Mutating a minibinder against an AraC family transcriptional regulator

The target is an AraC family transcriptional regulator.

Target sequence: MNINKENIYKSGYLNDNFKIFHIKDMKNIEFDYHHHDFNKITILISGDVDYLVEGKSYKLKPWDILFVSNTEVHKPIINPNKYYERIVIWINPEYIEKHNIYGDDLFTCFNLSSQSKSNLLRLNKSDLESVKNLLFKIKSADKSDDFGHVILKNSLFIQFIVLINRLFLKNESDSYDVEYDETIQHIFNFINDNLNKDLSIDTIANTFFMSKYYLMRKFKSQTGSSLHSYIVQKRLIYAKSLIKKGYLMSDACIECGFKDYSSFVRAFKKAYGVSPKHYLDRIVEFEQSPFDIE

Starting binder sequence: DVVDVVLDAILDVLDEVDSVDDVDPEKIAEQLASKLRSSDDSALQDKGNKNGTVEVKLIEKENYALLAIRVTFKDGSSIERVYYVDK

Predicted structure:
């Protein structure tokens, strides 16, 4: 398939406050465990999909709502022999931050899902109809040229985010259709609490009383990703946050746990296609391809 | 991991590129295809790396360029990445 210059340009890059996609296609399965610079809500309409988020496997049912924050590494596992129909919502964190001025945090559903045991929200019929009605109104406003359609679309989206947070808080964390290994979760916690420290395979294996071989095999079978790849991705997420806060590149490198600057630059470029220095200079214009809308 | 192997190969080929003046998309595609064919990685060989296609396109901007790279395997799956290049 030929590369579309416009799509590549705007892949993963969120110029807008938010984007809503409704997609039905047959996808080839991606094995890459990844992350994005935006928060994401995925709503399954139809298909056979398991979603891995930070080592937890969520088996989705129609109209399940899945939250993925911009700090979470995730991977969809899609049956390529079935159509996959979904609504995917990309949310610019800066847009949401502008609306957090009255004491309530519109990131609550993302923060708690990343801290709680569930990224999945499953609604009863009545609550789901409320969600569907707002999505329909946003779509209608987006298609309209009537007076105030841009303002209306944005106000409806804020209403939608408020509704989603209310429904998330109303529903207790549930454990159905989620699978995870508790030891792997403890390893995830250990990694995330110690990013700037020694996270060699030897150190982790000794900490969790495993052989190196068993640890590597277990981690990959449970997460679909190598231990090394996961650690590098989490370090890069942390480095990006430090760079956005104004840290010097050398300080971000050390603070996120890379041993030397050249390894940091190579890993950063491998993940983002741009050096850390140019990431700061080009953050508005360079994002991941839209071909990977999950 | 096929993705890791391909991304490392791309970076190895791009190590020889300092600026947009060093970019010949056809030459880069040929170098990358050759590197993937010679790889001894079992997962990449299972994908039929010897018969994979590599596409490279240069997208010029005001102060930089983007190098779009797509590797398509025998089973129709693909890996696609975009890289920044200094002018």
């Amino acid at each position: 398939m030929n590369i579309n210059k416009e799509n590549i340009y705007k892949s993963g890059y969120l110029n807008d406050n938010f984007k809503i996609f409704h997609i039905k296609d047959m996808k080839n399965i991606e094995f890459d465990y990844h992350h994005h610079d935006f928060n994401k809500i995925t709503i399954l309409i139809s298909g056979d999909v398991d979603y891995l988020v930070e080592g937890k496997s969520y088996k989705l049912k129609p109209w399940d709502i899945l939250f993925v924050s911009n700090t979470e590494v995730h991977k969809p596992i899609i049956n390529p022999n079935k159509y996959y129909e979904r609504i995917v919502i990309w949310i610019n964190p800066e847009y949401i931050e502008k609306h957090n001025i009255y004491g309530d945090d519109l990131f609550t559903c993302f923060n708690l899902s990343s801290q709680s045991k569930s990224n999945l929200l499953r609604l009863n019929k009545s609550d789901l109809e409320s969600v569907k009605n707002l999505l329909f109104k946003i779509k209608s406003a987006d298609k309209s040229d009537d007076f105030g359609h841009v303002i209306l679309k944005n106000s409806l989206f804020i209403q939608f985010i408020v509704l989603i947070n209310r429904l998330f808080l109303k529903n207790e964390s549930d454990s159905y259709d989620v699978e995870y290994d508790e030891t792997i979760q403890h390893i995830f916690n250990f990694i995330n609490d110690n990013l700037n420290k020694d996270l060699s395979i030897d150190t982790i294996a000794n900490t969790f009383f495993m052989s190196k071989y068993y640890l590597m095999r277990k981690f990959k079978s449970q997460t679909g990703s190598s231990l090394h790849s996961y650690i590098v991705q989490k370090r890069l997420i942390y480095a990006k946050s430090l760079i956005k806060k104004g840290y010097l590149m050398s300080d971000a490198c050390i603070e996120c746990g890379f041993k030397d600057y050249s390894s940091f630059v190579r890993a950063f470029k491998k993940a983002y296609g741009v050096s850390p220095k140019h990431y700061l200079d080009r953050i508005v214009e360079f994002e991941q391809s839209p071909f990977d809308i999950e | 991991d096929v993705v890791d192997v391909v991304l490392d190969a791309i970076l190895d080929v791009l190590d020889e590129v300092d600026s947009v003046d060093d970019v010949d998309p056809e030459k880069i595609a040929e170098q990358l295809a050759s590197k993937l064919r010679s790889s001894d990685d079992s997962a990449l060989q299972d994908k039929g790396n010897k018969n994979g296609t590599v596409e490279v396109k240069l997208i010029e901007k005001e102060n930089y360029a983007l190098l779009a790279i797509r590797v398509t395997f025998k089973d129709g799956s693909s890996i696609e990445r975009v890289y920044y290049v200094d002018k």

All structures and binding effects described here, however plausible, are computed predictions and have not been measured.

Round 1 puts phenylalanine in place of Leu11, in the binder's first helix, and is predicted to weaken binding greatly. The leucine rests against the target's Arg266, Lys269 and Lys270, whose long side chains offer a greasy surface beneath their charged tips. The variant cannot be placed reliably on the target, perhaps because a rigid ring fits that surface poorly. The starting sequence remains the working design.

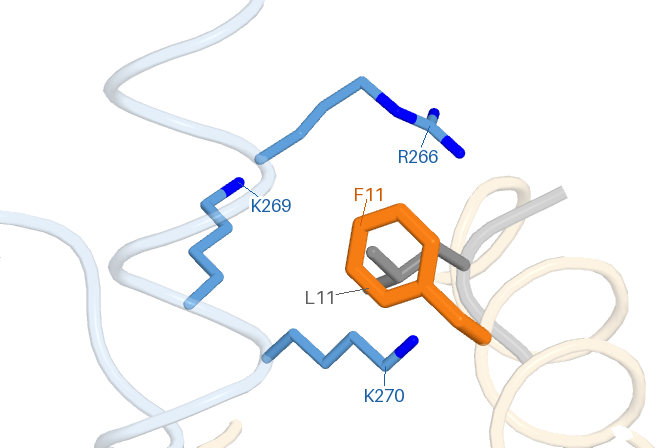
Phenylalanine in place of Leu11 near Arg266, Lys269 and Lys270, with the old side chain gray, the new one orange and target residues blue. Only one of the repeated predictions is pictured each time, with dashes for its possible hydrogen bonds; some don't hold up in repeat predictions, and the text doesn't count them.

Round 2 tries methionine in place of Ala68, on the binder's second strand, and predicted binding is essentially unchanged. The alanine has no lasting contact, whereas methionine reaches the target's Pro290, and the backbone of binder Gly76 gains a hydrogen bond to target Asn28. Extra contacts need not bring an advantage, and the mutation is dropped.

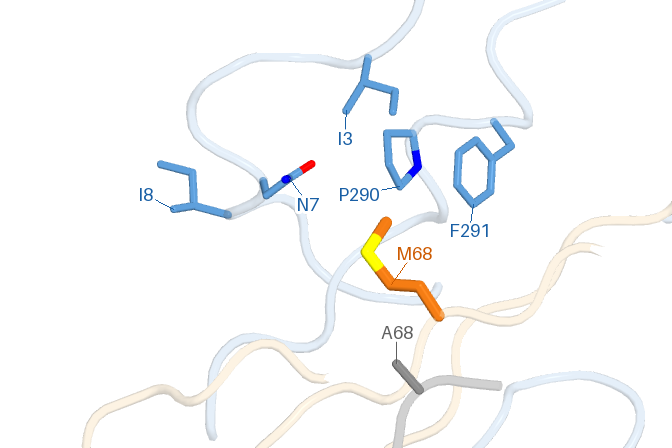
Methionine in place of Ala68, with target Ile3, Ile8, Pro290 and Phe291.

In round 3, lysine in place of Glu55 on the binder's first strand scores level with the working design. Neither side chain engages the target steadily, which may explain why reversing the charge matters so little. Binder Arg70 picks up a contact with target Phe291, but Glu55 stays.

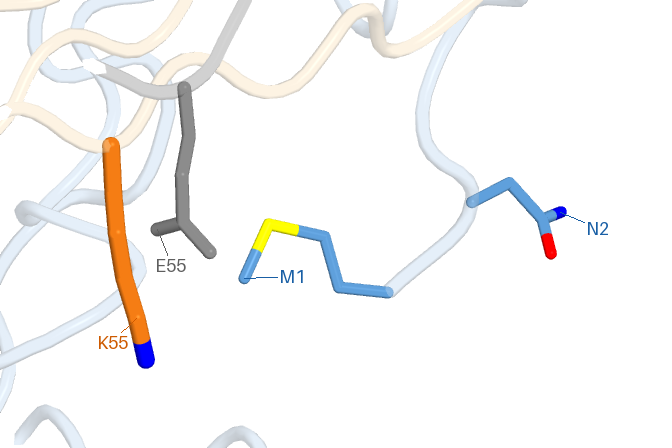
Lysine in place of Glu55, with target Met1 and Asn2.

Round 4 sets phenylalanine in place of Tyr64, in a binder loop, and the calculation shows no preference. Removing the hydroxyl leaves the ring without its contact to target Glu285, so that contact seems to contribute little. The tyrosine is retained.

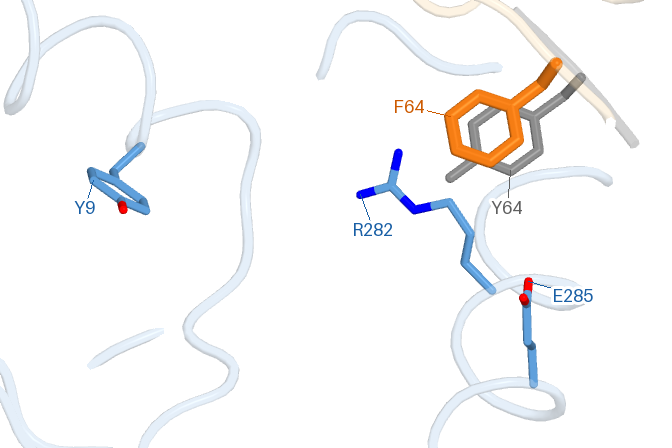
Phenylalanine in place of Tyr64, with target Tyr9, Arg282 and Glu285.

Round 5 combines glutamate in place of Leu11 with phenylalanine in place of Leu58, on the binder's first strand. The pair is strongly disfavored by the calculation and is discarded. No dependable bound arrangement emerges. Glutamate might seem suited to the target's Arg266, Lys269 and Lys270, but it gives up the nonpolar surface that leucine lays against them. Together with round 1, this suggests a need for leucine's shape and greasiness, although the change at Leu58, which had no steady target contact, may also contribute.

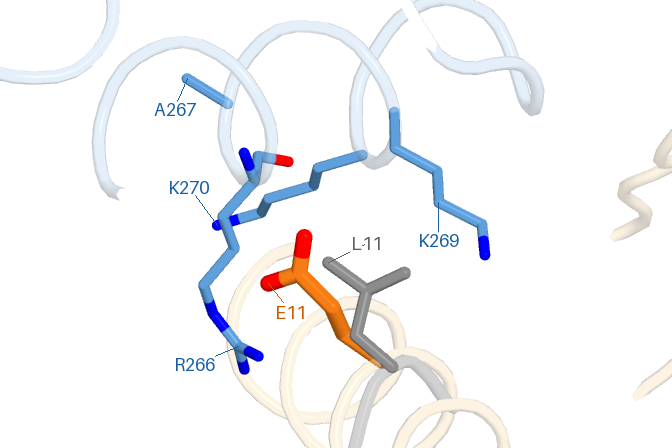
Glutamate in place of Leu11, overlaid on the earlier design's pose, with target Arg266, Lys269 and Lys270.

Round 6 brings isoleucine in place of Leu7, in the binder's first helix, and lysine in place of Glu55. The variant scores far below the working design and is set aside. Leu7 lies against target Lys270, and after the changes the binder has no trustworthy position. Since the lysine alone was neutral, suspicion falls on isoleucine, whose branch next to the backbone may suit this helix and its packing less well.

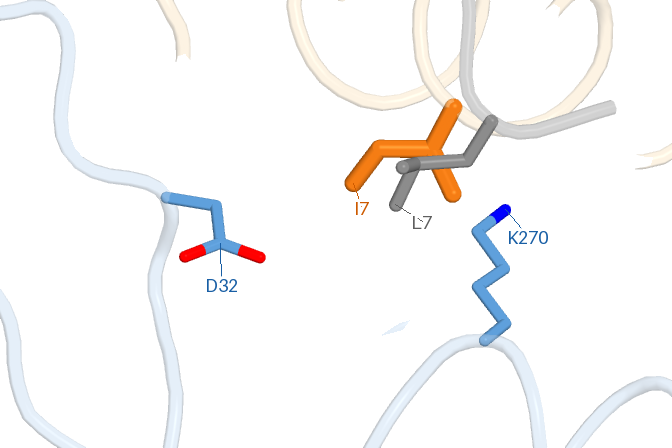
Isoleucine in place of Leu7, with target Asp32 and Lys270.

Round 7 pairs tyrosine in place of Leu7 with glutamate in place of Tyr84, on the binder's third strand, and is predicted to impair binding severely. Tyr84 makes a backbone hydrogen bond with target Gly273 and leans on Val274 and His278. The variant has no reliable placement and is dropped. Crowding at target Lys270 or loss of the ring at binder position 84 could each be responsible.

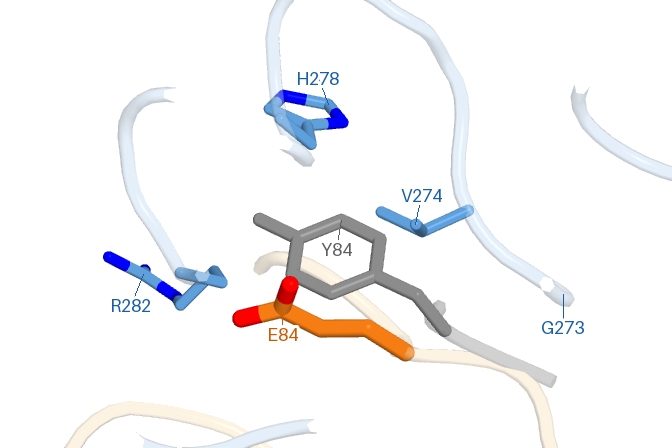
Glutamate in place of Tyr84, overlaid on the earlier design's pose, with target Gly273, Val274 and His278.

Round 8 introduces leucine in place of Gly52, in a binder loop, and proline in place of Leu66, on the second strand. Together they are predicted to strengthen binding, and both enter the working design. Neither new residue has a steady target contact, and Leu66's contacts with target Tyr9 and Phe286 disappear. The binder shifts, however: its Asp8 settles against target Lys270, its Glu55 meets Phe291, and its Lys57 hydrogen-bonds to the backbone of Pro290. Binder Asp15 loses its salt bridge to Arg266, and binder Tyr84 leaves His278. Both mutations restrict backbone freedom, so they may act through the binder's shape, but this round cannot separate them.

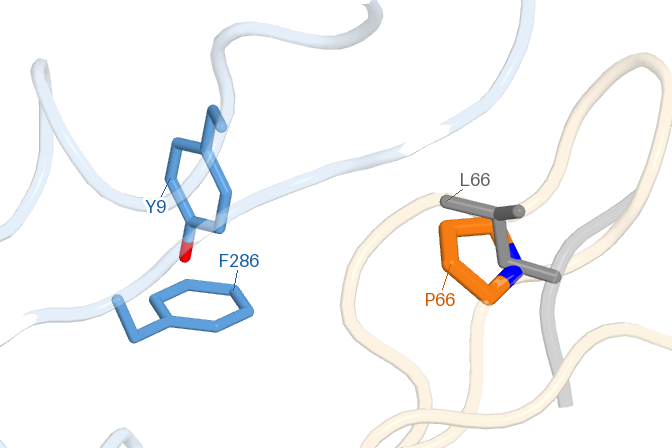
Proline in place of Leu66, with target Tyr9 and Phe286.

Round 9 tests serine in place of Asp8, in the binder's first helix, with methionine in place of loop residue Ile59. Predicted binding holds steady, and neither is adopted. Serine gives up aspartate's salt bridges to target Arg266 and Lys270, but keeps a backbone hydrogen bond to the former and hydrogen-bonds to the latter. Methionine preserves the contact with target Phe286. Binder Asp15 regains its bridge to Arg266, possibly offsetting the losses, which include a bridge from binder Asp86 to target Arg282.

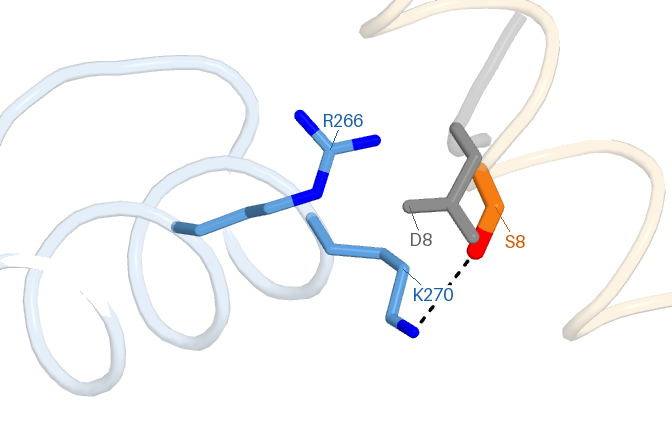
Serine in place of Asp8, with target Arg266 and Lys270.

In round 10, tyrosine in place of Ile59 and asparagine in place of Tyr64 are predicted to destabilize the complex, and are not kept. These binder loop positions lose their respective contacts with target Phe286 and Arg282, and polar links to target Val284, Pro290 and Asp292 also vanish. A looser hold on the target's C-terminal stretch is a likely cause, though neither mutation can be singled out.

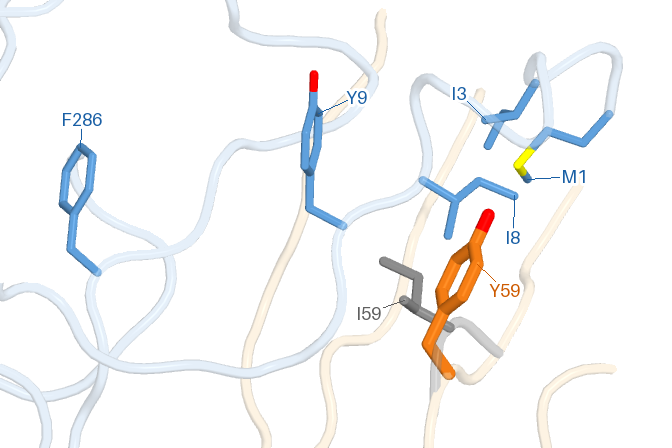
Tyrosine in place of Ile59, with target Ile8, Tyr9 and Phe286.

Round 11, with aspartate in place of Asn63 in a binder loop, scores about the same as the working design. Neither residue holds on to the target, and the loss of the bridge from binder Asp86 to target Arg282 again has no evident cost. Asn63 stays.

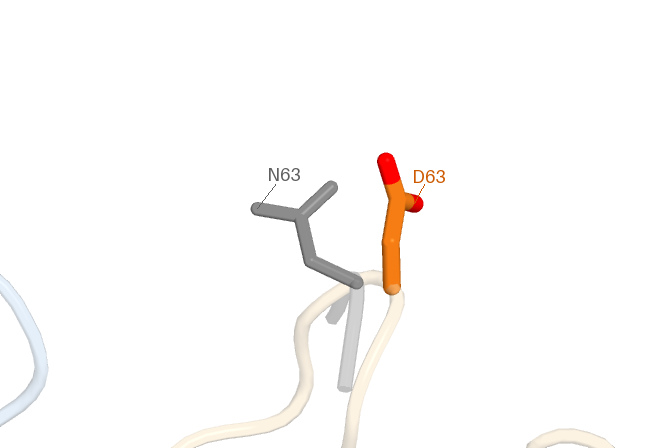
Aspartate in place of Asn63, with no target residue near enough to draw.

Round 12 puts arginine in place of binder Glu55, and the calculation favors neither. Both touch target Phe291, presumably through their hydrocarbon stems, while binder Arg70 gains a hydrogen bond to target Ser289. As in round 3, charge here seems unimportant, and the glutamate remains.

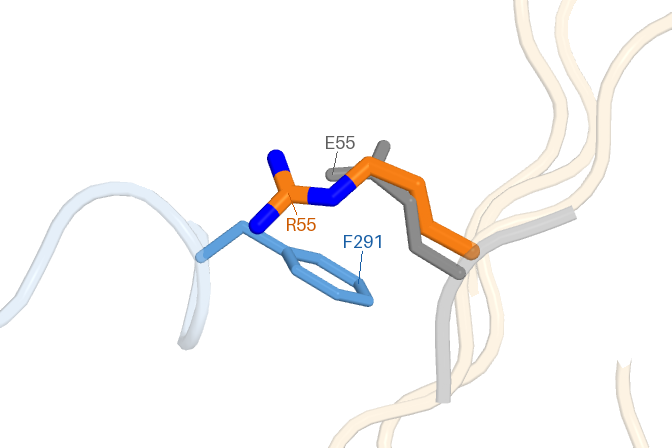
Arginine in place of Glu55, with target Phe291.

Round 13 gives the binder methionine in place of Asp8 and alanine in place of Ile59. This is predicted to weaken binding sharply and is discarded. Methionine still touches target Lys270 but loses aspartate's polar links to it and to Arg266, and alanine no longer reaches target Phe286. The binder moves, letting go of target Pro290 and Phe291. Round 9 preserved polarity at position 8 and a sizable aliphatic chain at 59, so losing either or both may explain the difference.

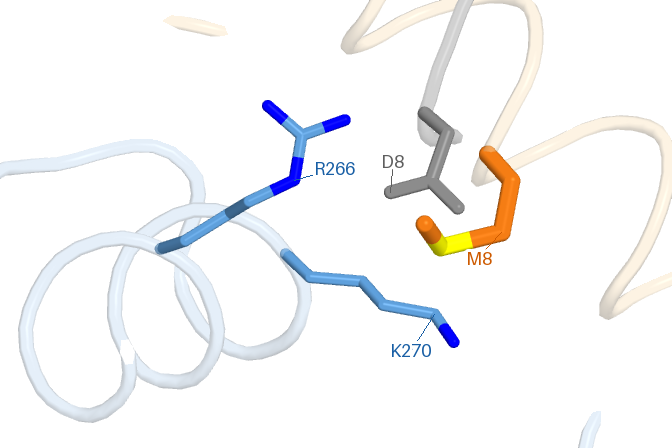
Methionine in place of Asp8, with target Arg266 and Lys270.

In round 14, leucine in place of Val2 at the start of the binder's first helix leaves predicted binding much as it was. The longer side chain reaches target Glu30, where valine had no steady partner, but a nonpolar group probably gains little beside an acidic one. Binder Asp15 again bridges to Arg266 without evident benefit, and Val2 is kept.

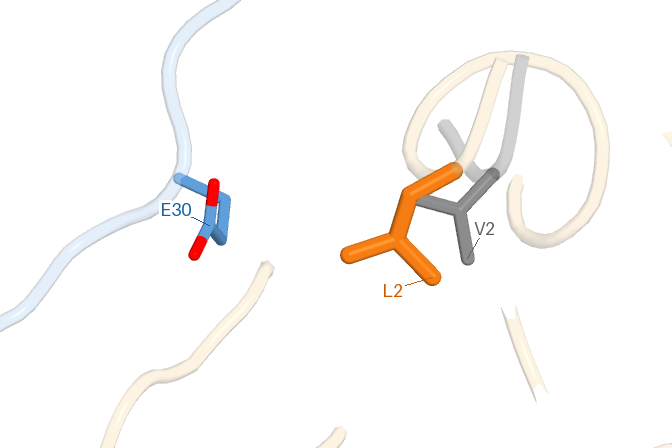
Leucine in place of Val2, with target Glu30.

Round 15 tries glutamine in place of Arg70, on the binder's second strand. It is predicted to improve binding and joins the working design. Arginine touches target Phe291 and forms a salt bridge with Asp292, but also sits near the target's positively charged Lys27. Glutamine lies against target Met1 instead, and the binder repositions so that its Tyr84 meets Phe286 while its Glu55 and Lys57 leave Phe291. Relief of charge repulsion, along with the new packing, plausibly outweighs the lost bridge.

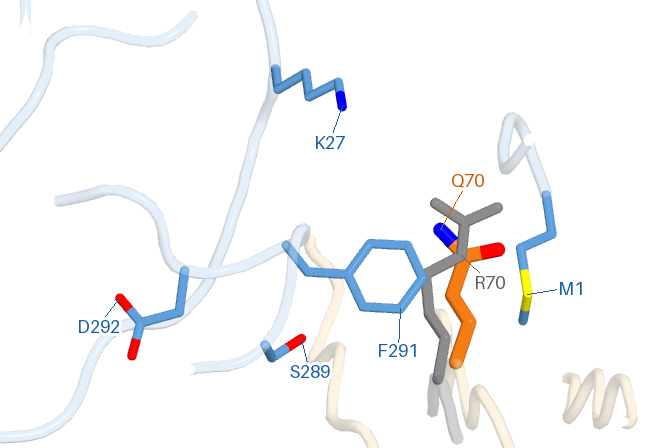
Glutamine in place of Arg70, with target Met1, Lys27, Phe291 and Asp292.

Round 16 combines glutamine in place of Leu7 with glycine in place of Lys47, in the binder's third helix. The pair is disfavored by the calculation and left behind. Glutamine still contacts target Lys270, but glycine loses lysine's salt bridge to target Glu30, and in the shifted complex binder Val3 and Ser77 also leave Glu30. The missing bridge, a more flexible helix or added polarity at position 7 could each play a part.

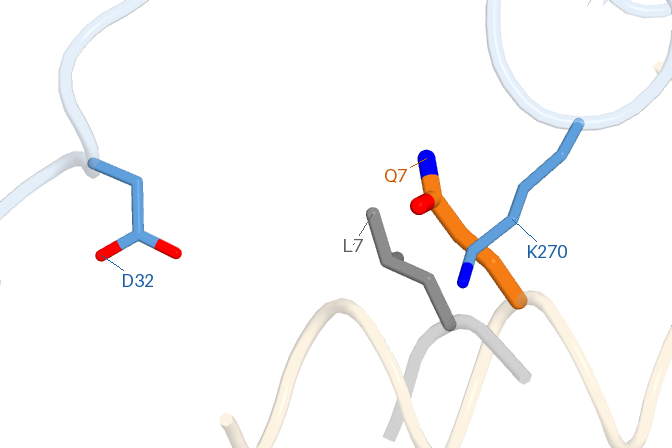
Glutamine in place of Leu7, with target Asp32 and Lys270.

Round 17 restores glycine in place of Leu52 in the binder's loop, and scores far below the working design, so leucine stays. Neither residue contacts the target steadily, yet the binder shifts, its Tyr83 losing target Lys270 and its Tyr84 losing Val284. This isolates one mutation from round 8 and shows that Leu52 matters to the prediction when Pro66 and Gln70 are present. Direct contacts do not explain why, though leucine may steady the loop.

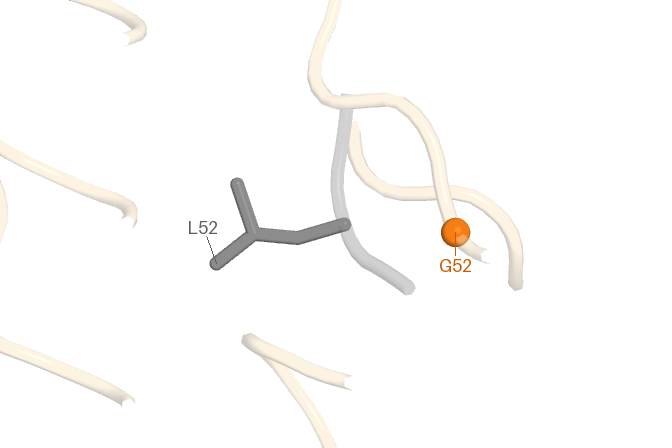
Glycine in place of Leu52, with the old binder overlaid on the new pose and no target residue near enough to draw.

The best design overall is the one from round 15, with leucine in place of Gly52, proline in place of Leu66 and glutamine in place of Arg70. It scores far above the starting design, and its interface is predicted with confidence.

Final binder sequence: DVVDVVLDAILDVLDEVDSVDDVDPEKIAEQLASKLRSSDDSALQDKGNKNLTVEVKLIEKENYAPLAIQVTFKDGSSIERVYYVDK

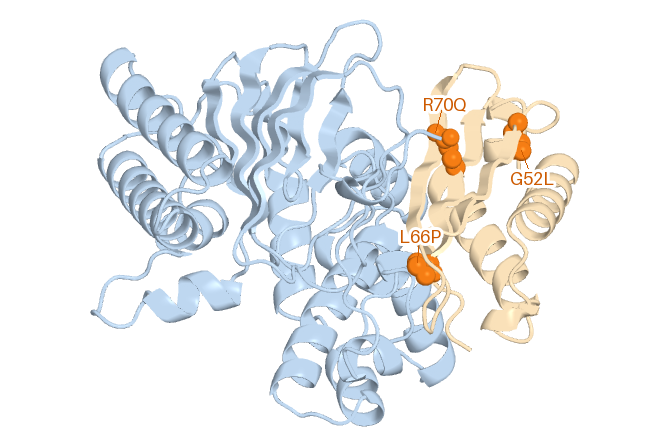
The whole final complex, with the target pale blue, the binder pale orange and side chains that differ from the start as orange spheres.

Against this target, the predictions favor a first helix that meets Arg266, Lys269 and Lys270 with both nonpolar surface and negative charge. Binder Leu7 and Leu11 supply the packing, and every variant that changes either is disfavored, though most carry a second mutation. Asp4, Asp8 and Asp12 supply the salt bridges, with serine apparently tolerated at position 8. On the binder's third strand, Ser78 pairs with the backbone of target Asn28 and Glu30, Arg81 bridges to Asp32, and the aromatic Tyr83 and Tyr84 lie around target Gly273. Binder Lys47 and Asp86 add complementary charges opposite Glu30 and Lys269.

Elsewhere in the binder, the predictions favor a sizable aliphatic residue at 59, probably an aromatic ring at 64, neutral glutamine at 70, and leucine at 52 despite its lack of target contact. Pro66 is carried along without a separate test, and the changes tried at 2, 55, 63 and 68 offer nothing on their own. The calculations argue against replacing the two interface leucines of the first helix, against combining a nonpolar residue at 8 with a small one at 59, against arginine near the target's Lys27, and against glycine at binder position 52.